# Binding at the tryptophan of a DUF3846 protein

A tryptophan on a strand, its broad indole ring close to methionine, valine and leucine side chains, is the most distinctive residue of this site. The target is a bacterial DUF3846 domain-containing protein, and its partner is a helical minibinder of 65 residues. All structures and binding outcomes here come from prediction, and none has been measured.

Target sequence: MRVLVVEPERRPEVREIDDSLKVMQEIVGGLIQPIYPFDDPVALVCNDEGKLMNLPANRGLRDKDGQFYDIVSGTFFLCGAPADSDHFTSLTPEQIEQYQERFCTPEMFWGMDGRIVCLPLEVD

Starting binder: SDRALIYEMMDVAIESYNYKREKNVEKAREKLQEFKDLFESPKVRRRFSERDVETVRWIIKYLEP

Structure prediction before any mutation:
């Protein structure tokens, strides 16, 4: 299964993984939590307890107004999640290109006194 | 208030980043110096744990034009 793995402070990496719960849990470092923040049939699979485990902030998710509604902690991956499938699937080549571009710039987060600042980490 | 100074420090970091991205080295450096000056103020500096200080030092290094 072809997925896009996103680690904190790193560019996305295309990886071929086994379609197994064990491999998915090894990637995220614990129990998996699929979320669906996209209009496309793509799942974001992250650690279910990432915030409780104090995993590093990785990428922010923004609503339609551009406001952060979540910050994904720890390593996550993207995979296909078509509505007519009981399983996660490979990303298409078009999805890989799109989401590599979306997540290509790592983000640094600084939180203090109830405010969070996000600075894009320009690489290259 | 102390919180207002922290929020100003955060705003200045964002401004420094934006000037650096625009390749306005002079203004980027000026804003980075404002960030450093706010960080060193007693009201702000007292609020920072060792972990926070490490974050600020990383931000300063990253924002250097």
């Amino acid at each position: 299964m072809r997925v896009l793995v996103v680690e904190p402070e790193r560019r996305p990496e295309v990886r071929e993984i086994d379609d197994s719960l064990k491999v998915m849990q090894e990637i995220v470092g614990g129990l998996i939590q699929p979320i669906y923040p996209f209009d496309d049939p793509v799942a974001l699979v992250c650690n279910d307890e990432g915030k409780l485990m104090n995993l590093p902030a990785n990428r922010g998710l923004r609503d339609k107004d551009g406001q952060f509604y979540d910050i994904v902690s720890g390593t996550f991956f993207l995979c296909g999640a078509p509505a007519d499938s009981d399983h996660f699937t490979s990303l298409t080549p078009e999805q890989i290109e799109q989401y590599q571009e979306r997540f290509c710039t790592p983000e640094m987060f600084w939180g203090m006194d109830g405010r969070i600042v996000c600075l894009p980490l320009e690489v290259d | 208030s102390d919180r207002a100074l922290i929020y100003e420090m955060m705003d200045v970091a964002i401004e420094s980043y934006n000037y650096k991205r625009e390749k306005n080295v002079e203004k980027a450096r000026e804003k980075l110096q404002e960030f450093k000056d706010l960080f060193e103020s007693p009201k702000v500096r007292r609020r920072f744990s060792e972990r926070d200080v490490e974050t600020v030092r990383w931000i300063i290094k990253y924002l250097e034009p």

Each step makes one or two swaps in the binder and is compared with the current lead, which at first is the starting design.

## Helix 1 and the target's 110–117 stretch

What does D11W, in helix 1, do to predicted binding?

The modelled interaction gets much weaker. D11 forms a salt bridge with the target's R115, whereas the tryptophan variant has no reliable bound pose. A bulky, neutral ring cannot supply the charge that pairs with arginine, which may account for the loss.

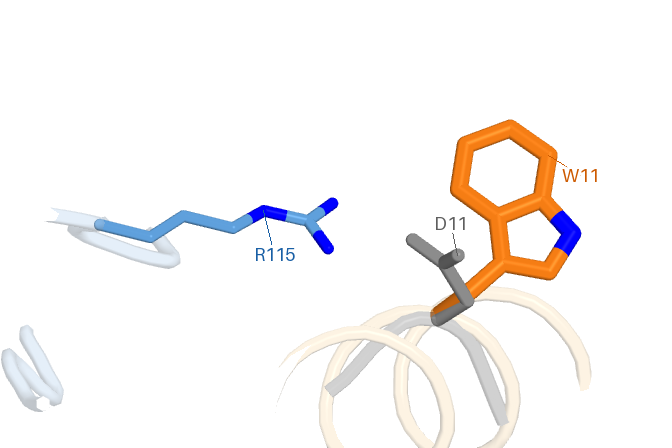
D11W beside target R115, with the variant laid onto the earlier pose; the old side chain is gray, the new one orange and the target's residues blue. In every panel, a dashed line is a polar contact in that particular model; the text follows the consensus of the predictions, so the two can differ.

How do the neighboring swaps M10Q and D11E fare together?

The pair is predicted to bind far worse, and its placement is uncertain. M10 normally lies against the target's W110, M112, R115 and V117. Glutamine brings a polar amide to that largely greasy patch, while glutamate keeps the charge at position 11 but extends its reach. Either could be responsible.

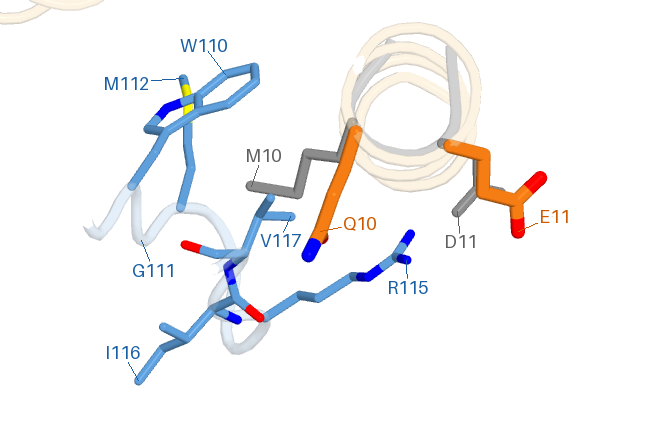
M10Q and D11E laid onto the earlier pose, with target W110, G111, M112, R115, I116 and V117.

What happens with M10I alone?

This swap is computed to be strongly unfavorable. No dependable pose replaces methionine's fit between the target's W110, M112 and V117. Isoleucine is also hydrophobic, but it is shorter and branches near the backbone, so methionine's length and flexibility probably matter.

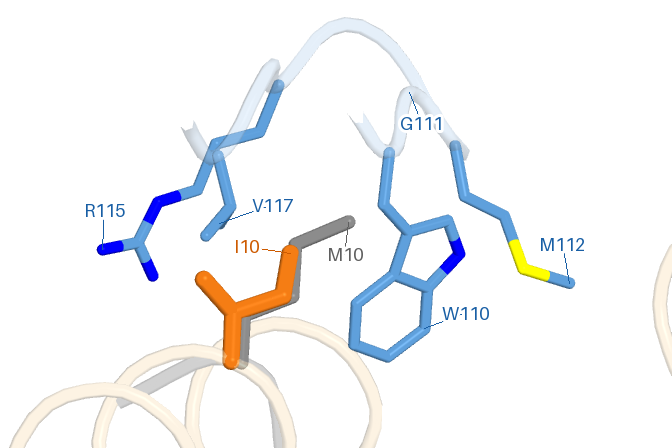
M10I overlaid on the earlier pose, among target W110, G111, M112, R115 and V117.

Nearer the start of the helix, what follows from I6L with Y7N?

Predicted binding becomes much weaker. In the current lead, I6 touches the target's M112, while Y7 rests on the target's D113 and R115 and hydrogen bonds to the D113 backbone. The variant cannot be placed with confidence. Asparagine is likely too small to stand in for tyrosine, although the reshaped side chain at position 6 may contribute.

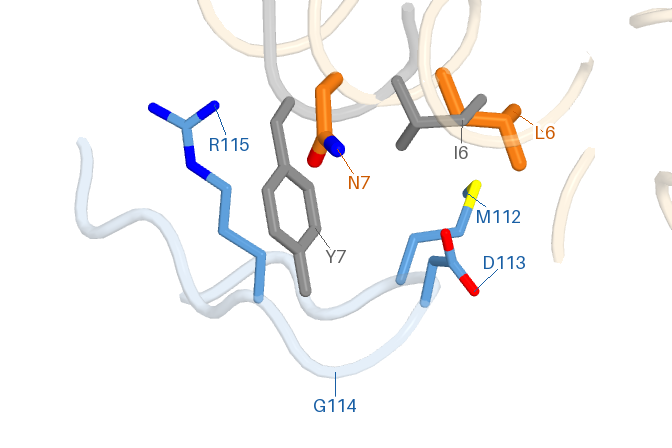
I6L and Y7N near target M112, D113, G114 and R115.

## Around the target's W110 and R115

In helix 2, what is the effect of F35S?

The variant is predicted to bind far more weakly. F35 leans on the target's W110, and with serine there the complex has no well-defined arrangement. A small hydroxyl side chain presumably leaves the indole less covered, and it might also loosen the binder's own core.

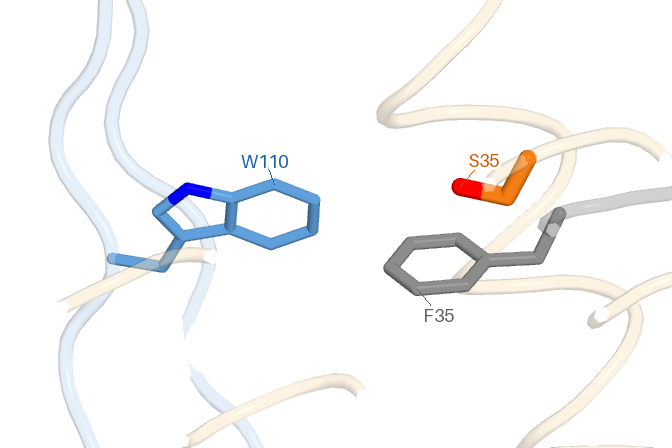
F35S next to target W110.

Back in helix 1, how does M10I combined with D11K compare?

It is predicted to bind worse, so the starting design remains the current lead. The swaps reshape the side chain on the target's W110 and put a positive charge where D11 pairs with the target's R115. The decline is smaller than for M10I alone, but without a trustworthy pose the contacts cannot say why.

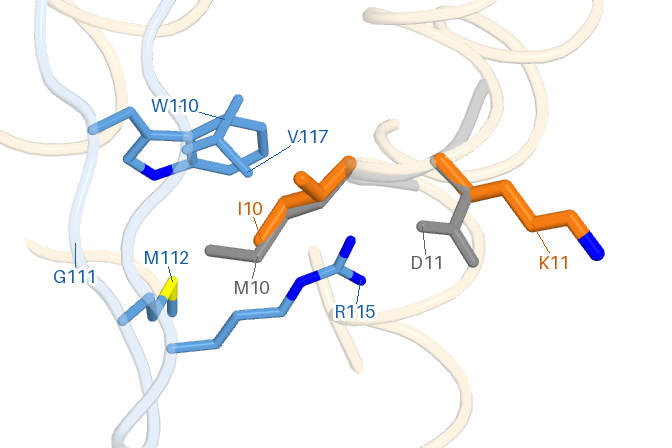
M10I and D11K set onto the earlier pose, with target W110, G111, M112, R115 and V117.

What does I59F do in helix 4?

The modelled interaction gets stronger, and this variant becomes the current lead. I59 touches only the target's W110, whereas F59 also reaches its M108, F109, V117 and L119. The larger, flat ring appears to cover hydrophobic strand surface that isoleucine leaves open. Elsewhere, the binder's D52 comes into contact with the target's M112.

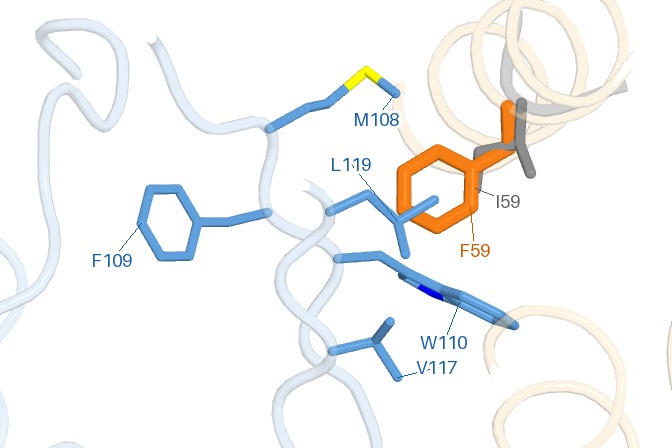
I59F with target M108, F109, W110, V117 and L119.

With F59 in place, how does D11E fare by itself?

It is predicted to bind much worse. Aspartate's salt bridge to the target's R115 gives way to an unresolved pose, even though the charge is unchanged. One extra methylene is the only difference, which suggests that the carboxylate's exact position matters.

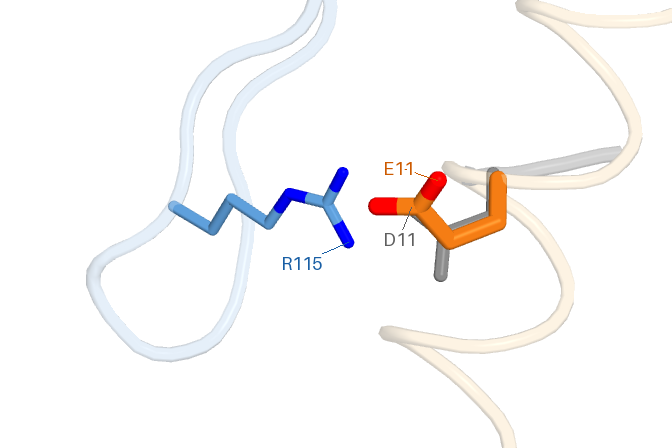
D11E placed on the earlier pose, beside target R115.

What comes of pairing F35M in helix 2 with L63S in helix 4?

The combination is computed to be highly unfavorable. M35 still meets the target's W110, but S63 gives up leucine's faint touch on the target's L119. The binder's F48 and T55 lose the target's W110, and F59 loses its V117. In exchange, the binder's A13 reaches that tryptophan and Y17 hydrogen bonds to the backbone of target P120. The packing seems to shift at a net cost, which cannot be assigned to either swap alone.

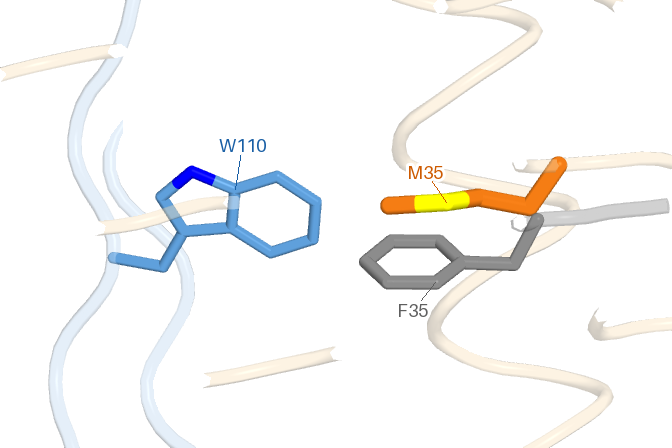
F35M alongside target W110.

## The target's loops and neighboring strands

How does the design respond to R51H in helix 4?

Predicted binding is essentially unchanged, and the current lead keeps its arginine. R51 only grazes N54 in a target loop, and H51 makes no consistent contact. There is apparently little to lose at this peripheral position.

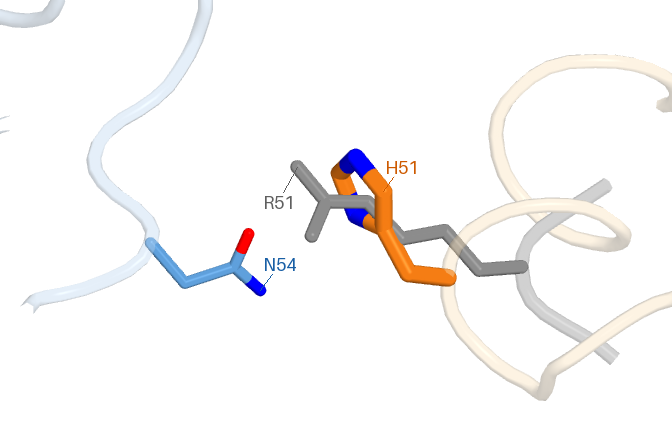
R51H near target N54.

What does M10I do in a binder that carries F59?

Once again, the modelled interaction gets far weaker. Here M10 nestles among the target's W110, G111, M112, R115 and V117, while the isoleucine variant finds no convincing pose. The added packing from F59 evidently does not make up for a different shape at position 10.

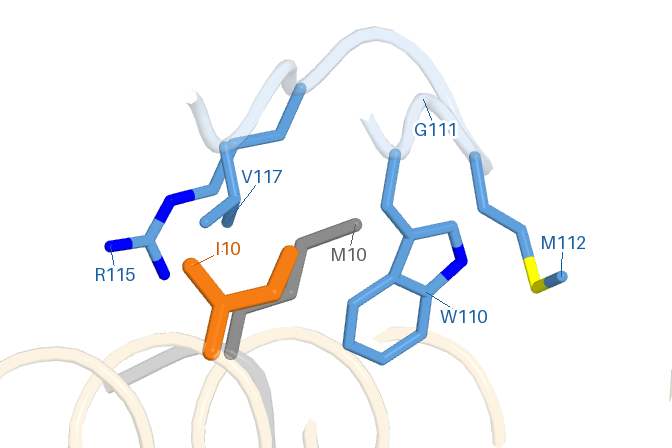
M10I superimposed on the earlier pose, with target W110, G111, M112, R115 and V117.

What is the result of D52I in helix 4?

The design is predicted to bind much more weakly. D52 lies against the target's M112, which might seem a natural partner for isoleucine, yet the variant's placement is unreliable. That contact does not explain the result. Aspartate may support the binder's own structure near the start of this helix.

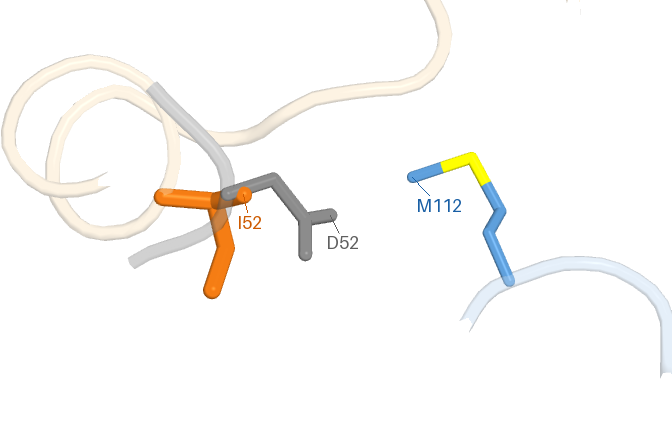
D52I laid onto the earlier pose, next to target M112.

Toward the other end of that helix, how does Y62H fare?

It is predicted to bind more tightly, and H62 joins F59 in the current lead. Y62 lies along the target's L119, P120 and L121 and hydrogen bonds to the backbone of its P120 and E122. Histidine gives up those bonds and sits against the target's M108 and L121, while the binder's W58 also reaches that leucine. The smaller ring may let this end of the helix settle more comfortably, outweighing the lost bonds.

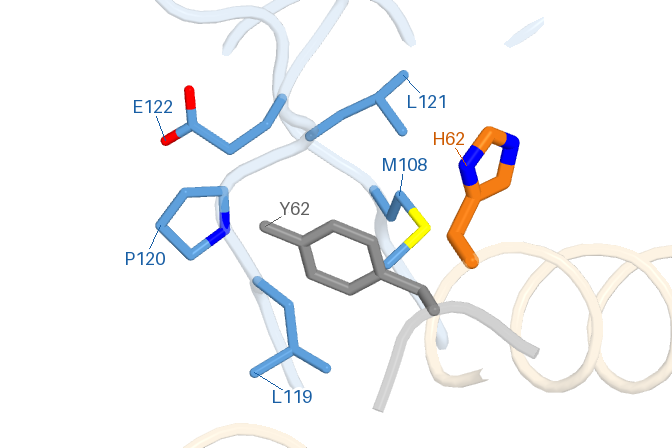
Y62H with target M108, L119, P120, L121 and E122.

## The center and rim of the site

What happens when M10Q is combined with F59I?

The modelled interaction gets much weaker, and the binder adopts a different pose. Q10 contacts the target's M108 and W110, losing methionine's hold on its M112, R115 and V117. I59 contacts the target's W110, M112 and V117, no longer reaching its M108, F109 or L119. Isoleucine has already ranked below phenylalanine at position 59, so glutamine's share of the loss is unclear.

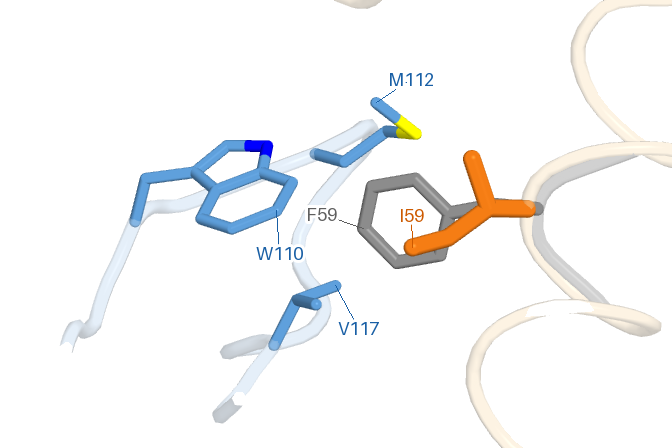
F59I with target W110, M112 and V117, the old binder laid onto the new pose.

How does M10R compare with the current lead?

Arginine is computed to be very unfavorable here. M10 packs against the target's W110, M112, R115 and V117, but no clear pose emerges for R10. Although long and flexible, arginine would bring a positive charge into a hydrophobic patch beside the target's R115, a plausible source of the penalty.

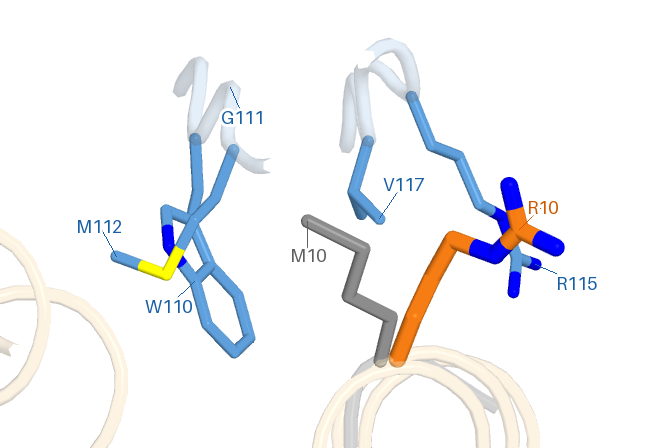
M10R overlaid on the earlier pose, among target W110, G111, M112, R115 and V117.

What do R21M in helix 1 and W58Y in helix 4 do together?

The pair is predicted to bind better, and both swaps enter the current lead. R21, which pairs with the target's E122 in the starting design, has no lasting contact by this stage, and M21 only brushes that glutamate. Y58 keeps tryptophan's contacts with the target's E9, M108 and L121 and adds a hydrogen bond to E9. That bond is an attractive explanation, but neither swap is tested alone.

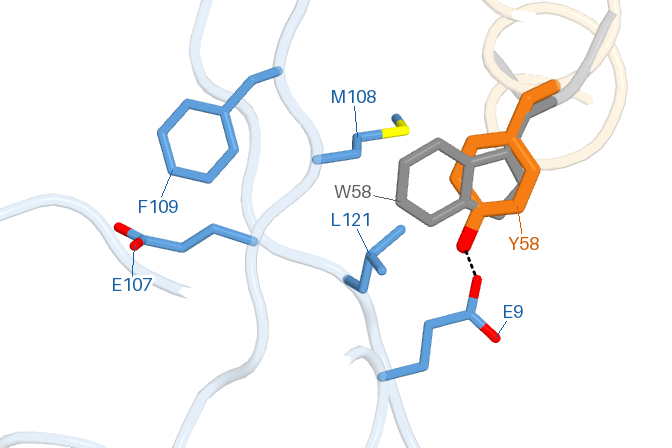
W58Y with target E9, E107, M108, F109 and L121.

In helix 1, what follows from Y7I with D11S?

This variant is predicted to bind far worse, so the current lead stands. Y7 covers the target's D113 and R115, and D11 pairs with that arginine; after the swaps, the pose is uncertain. Isoleucine lacks tyrosine's ring and hydroxyl, and serine lacks aspartate's charge, so either or both may weaken the modelled grip.

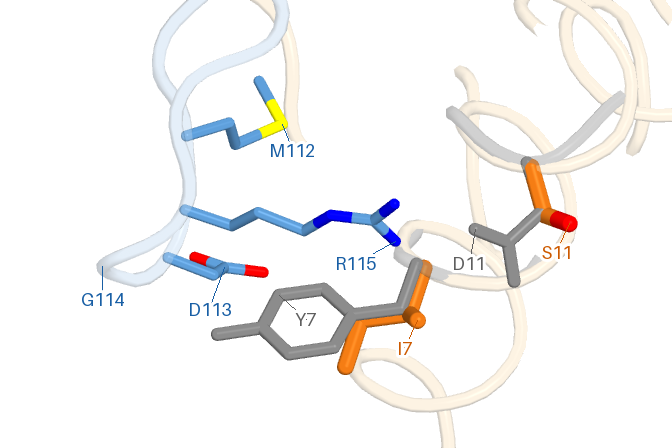
Y7I and D11S set onto the earlier pose, with target M112, D113, G114 and R115.

## The whole interface

The best design overall carries R21M, W58Y, I59F and Y62H. It is predicted to bind far better than the start, and its interface is modelled with confidence.

Final binder: SDRALIYEMMDVAIESYNYKMEKNVEKAREKLQEFKDLFESPKVRRRFSERDVETVRYFIKHLEP

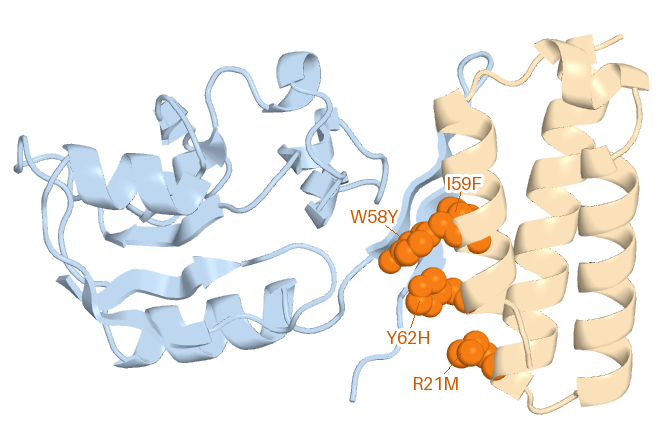
The final complex, with the target pale blue, the binder pale orange and side chains that differ from the start shown as orange spheres.

The predictions favor a binder that surrounds the target's W110 with closely fitting hydrophobic side chains: flexible, unbranched methionine at position 10, phenylalanine at 35, and phenylalanine at 59 to reach across the neighboring strand surface. Beside this patch, they favor aspartate at 11 for the target's R115. Tyrosine at 7 suits the target's D113 loop, although it is only ever swapped alongside another residue. Near the target's M108 and L121, histidine is preferred to tyrosine at binder position 62, and tyrosine at 58, tested only with M21, offers a hydrogen bond to the target's E9.

The predictions argue against isoleucine, arginine and probably glutamine at binder position 10, a longer or bulkier side chain at 11, serine at 35 and isoleucine at 52. Matching charge or hydrophobicity is not enough in these models, because the side chain's shape and reach must also fit.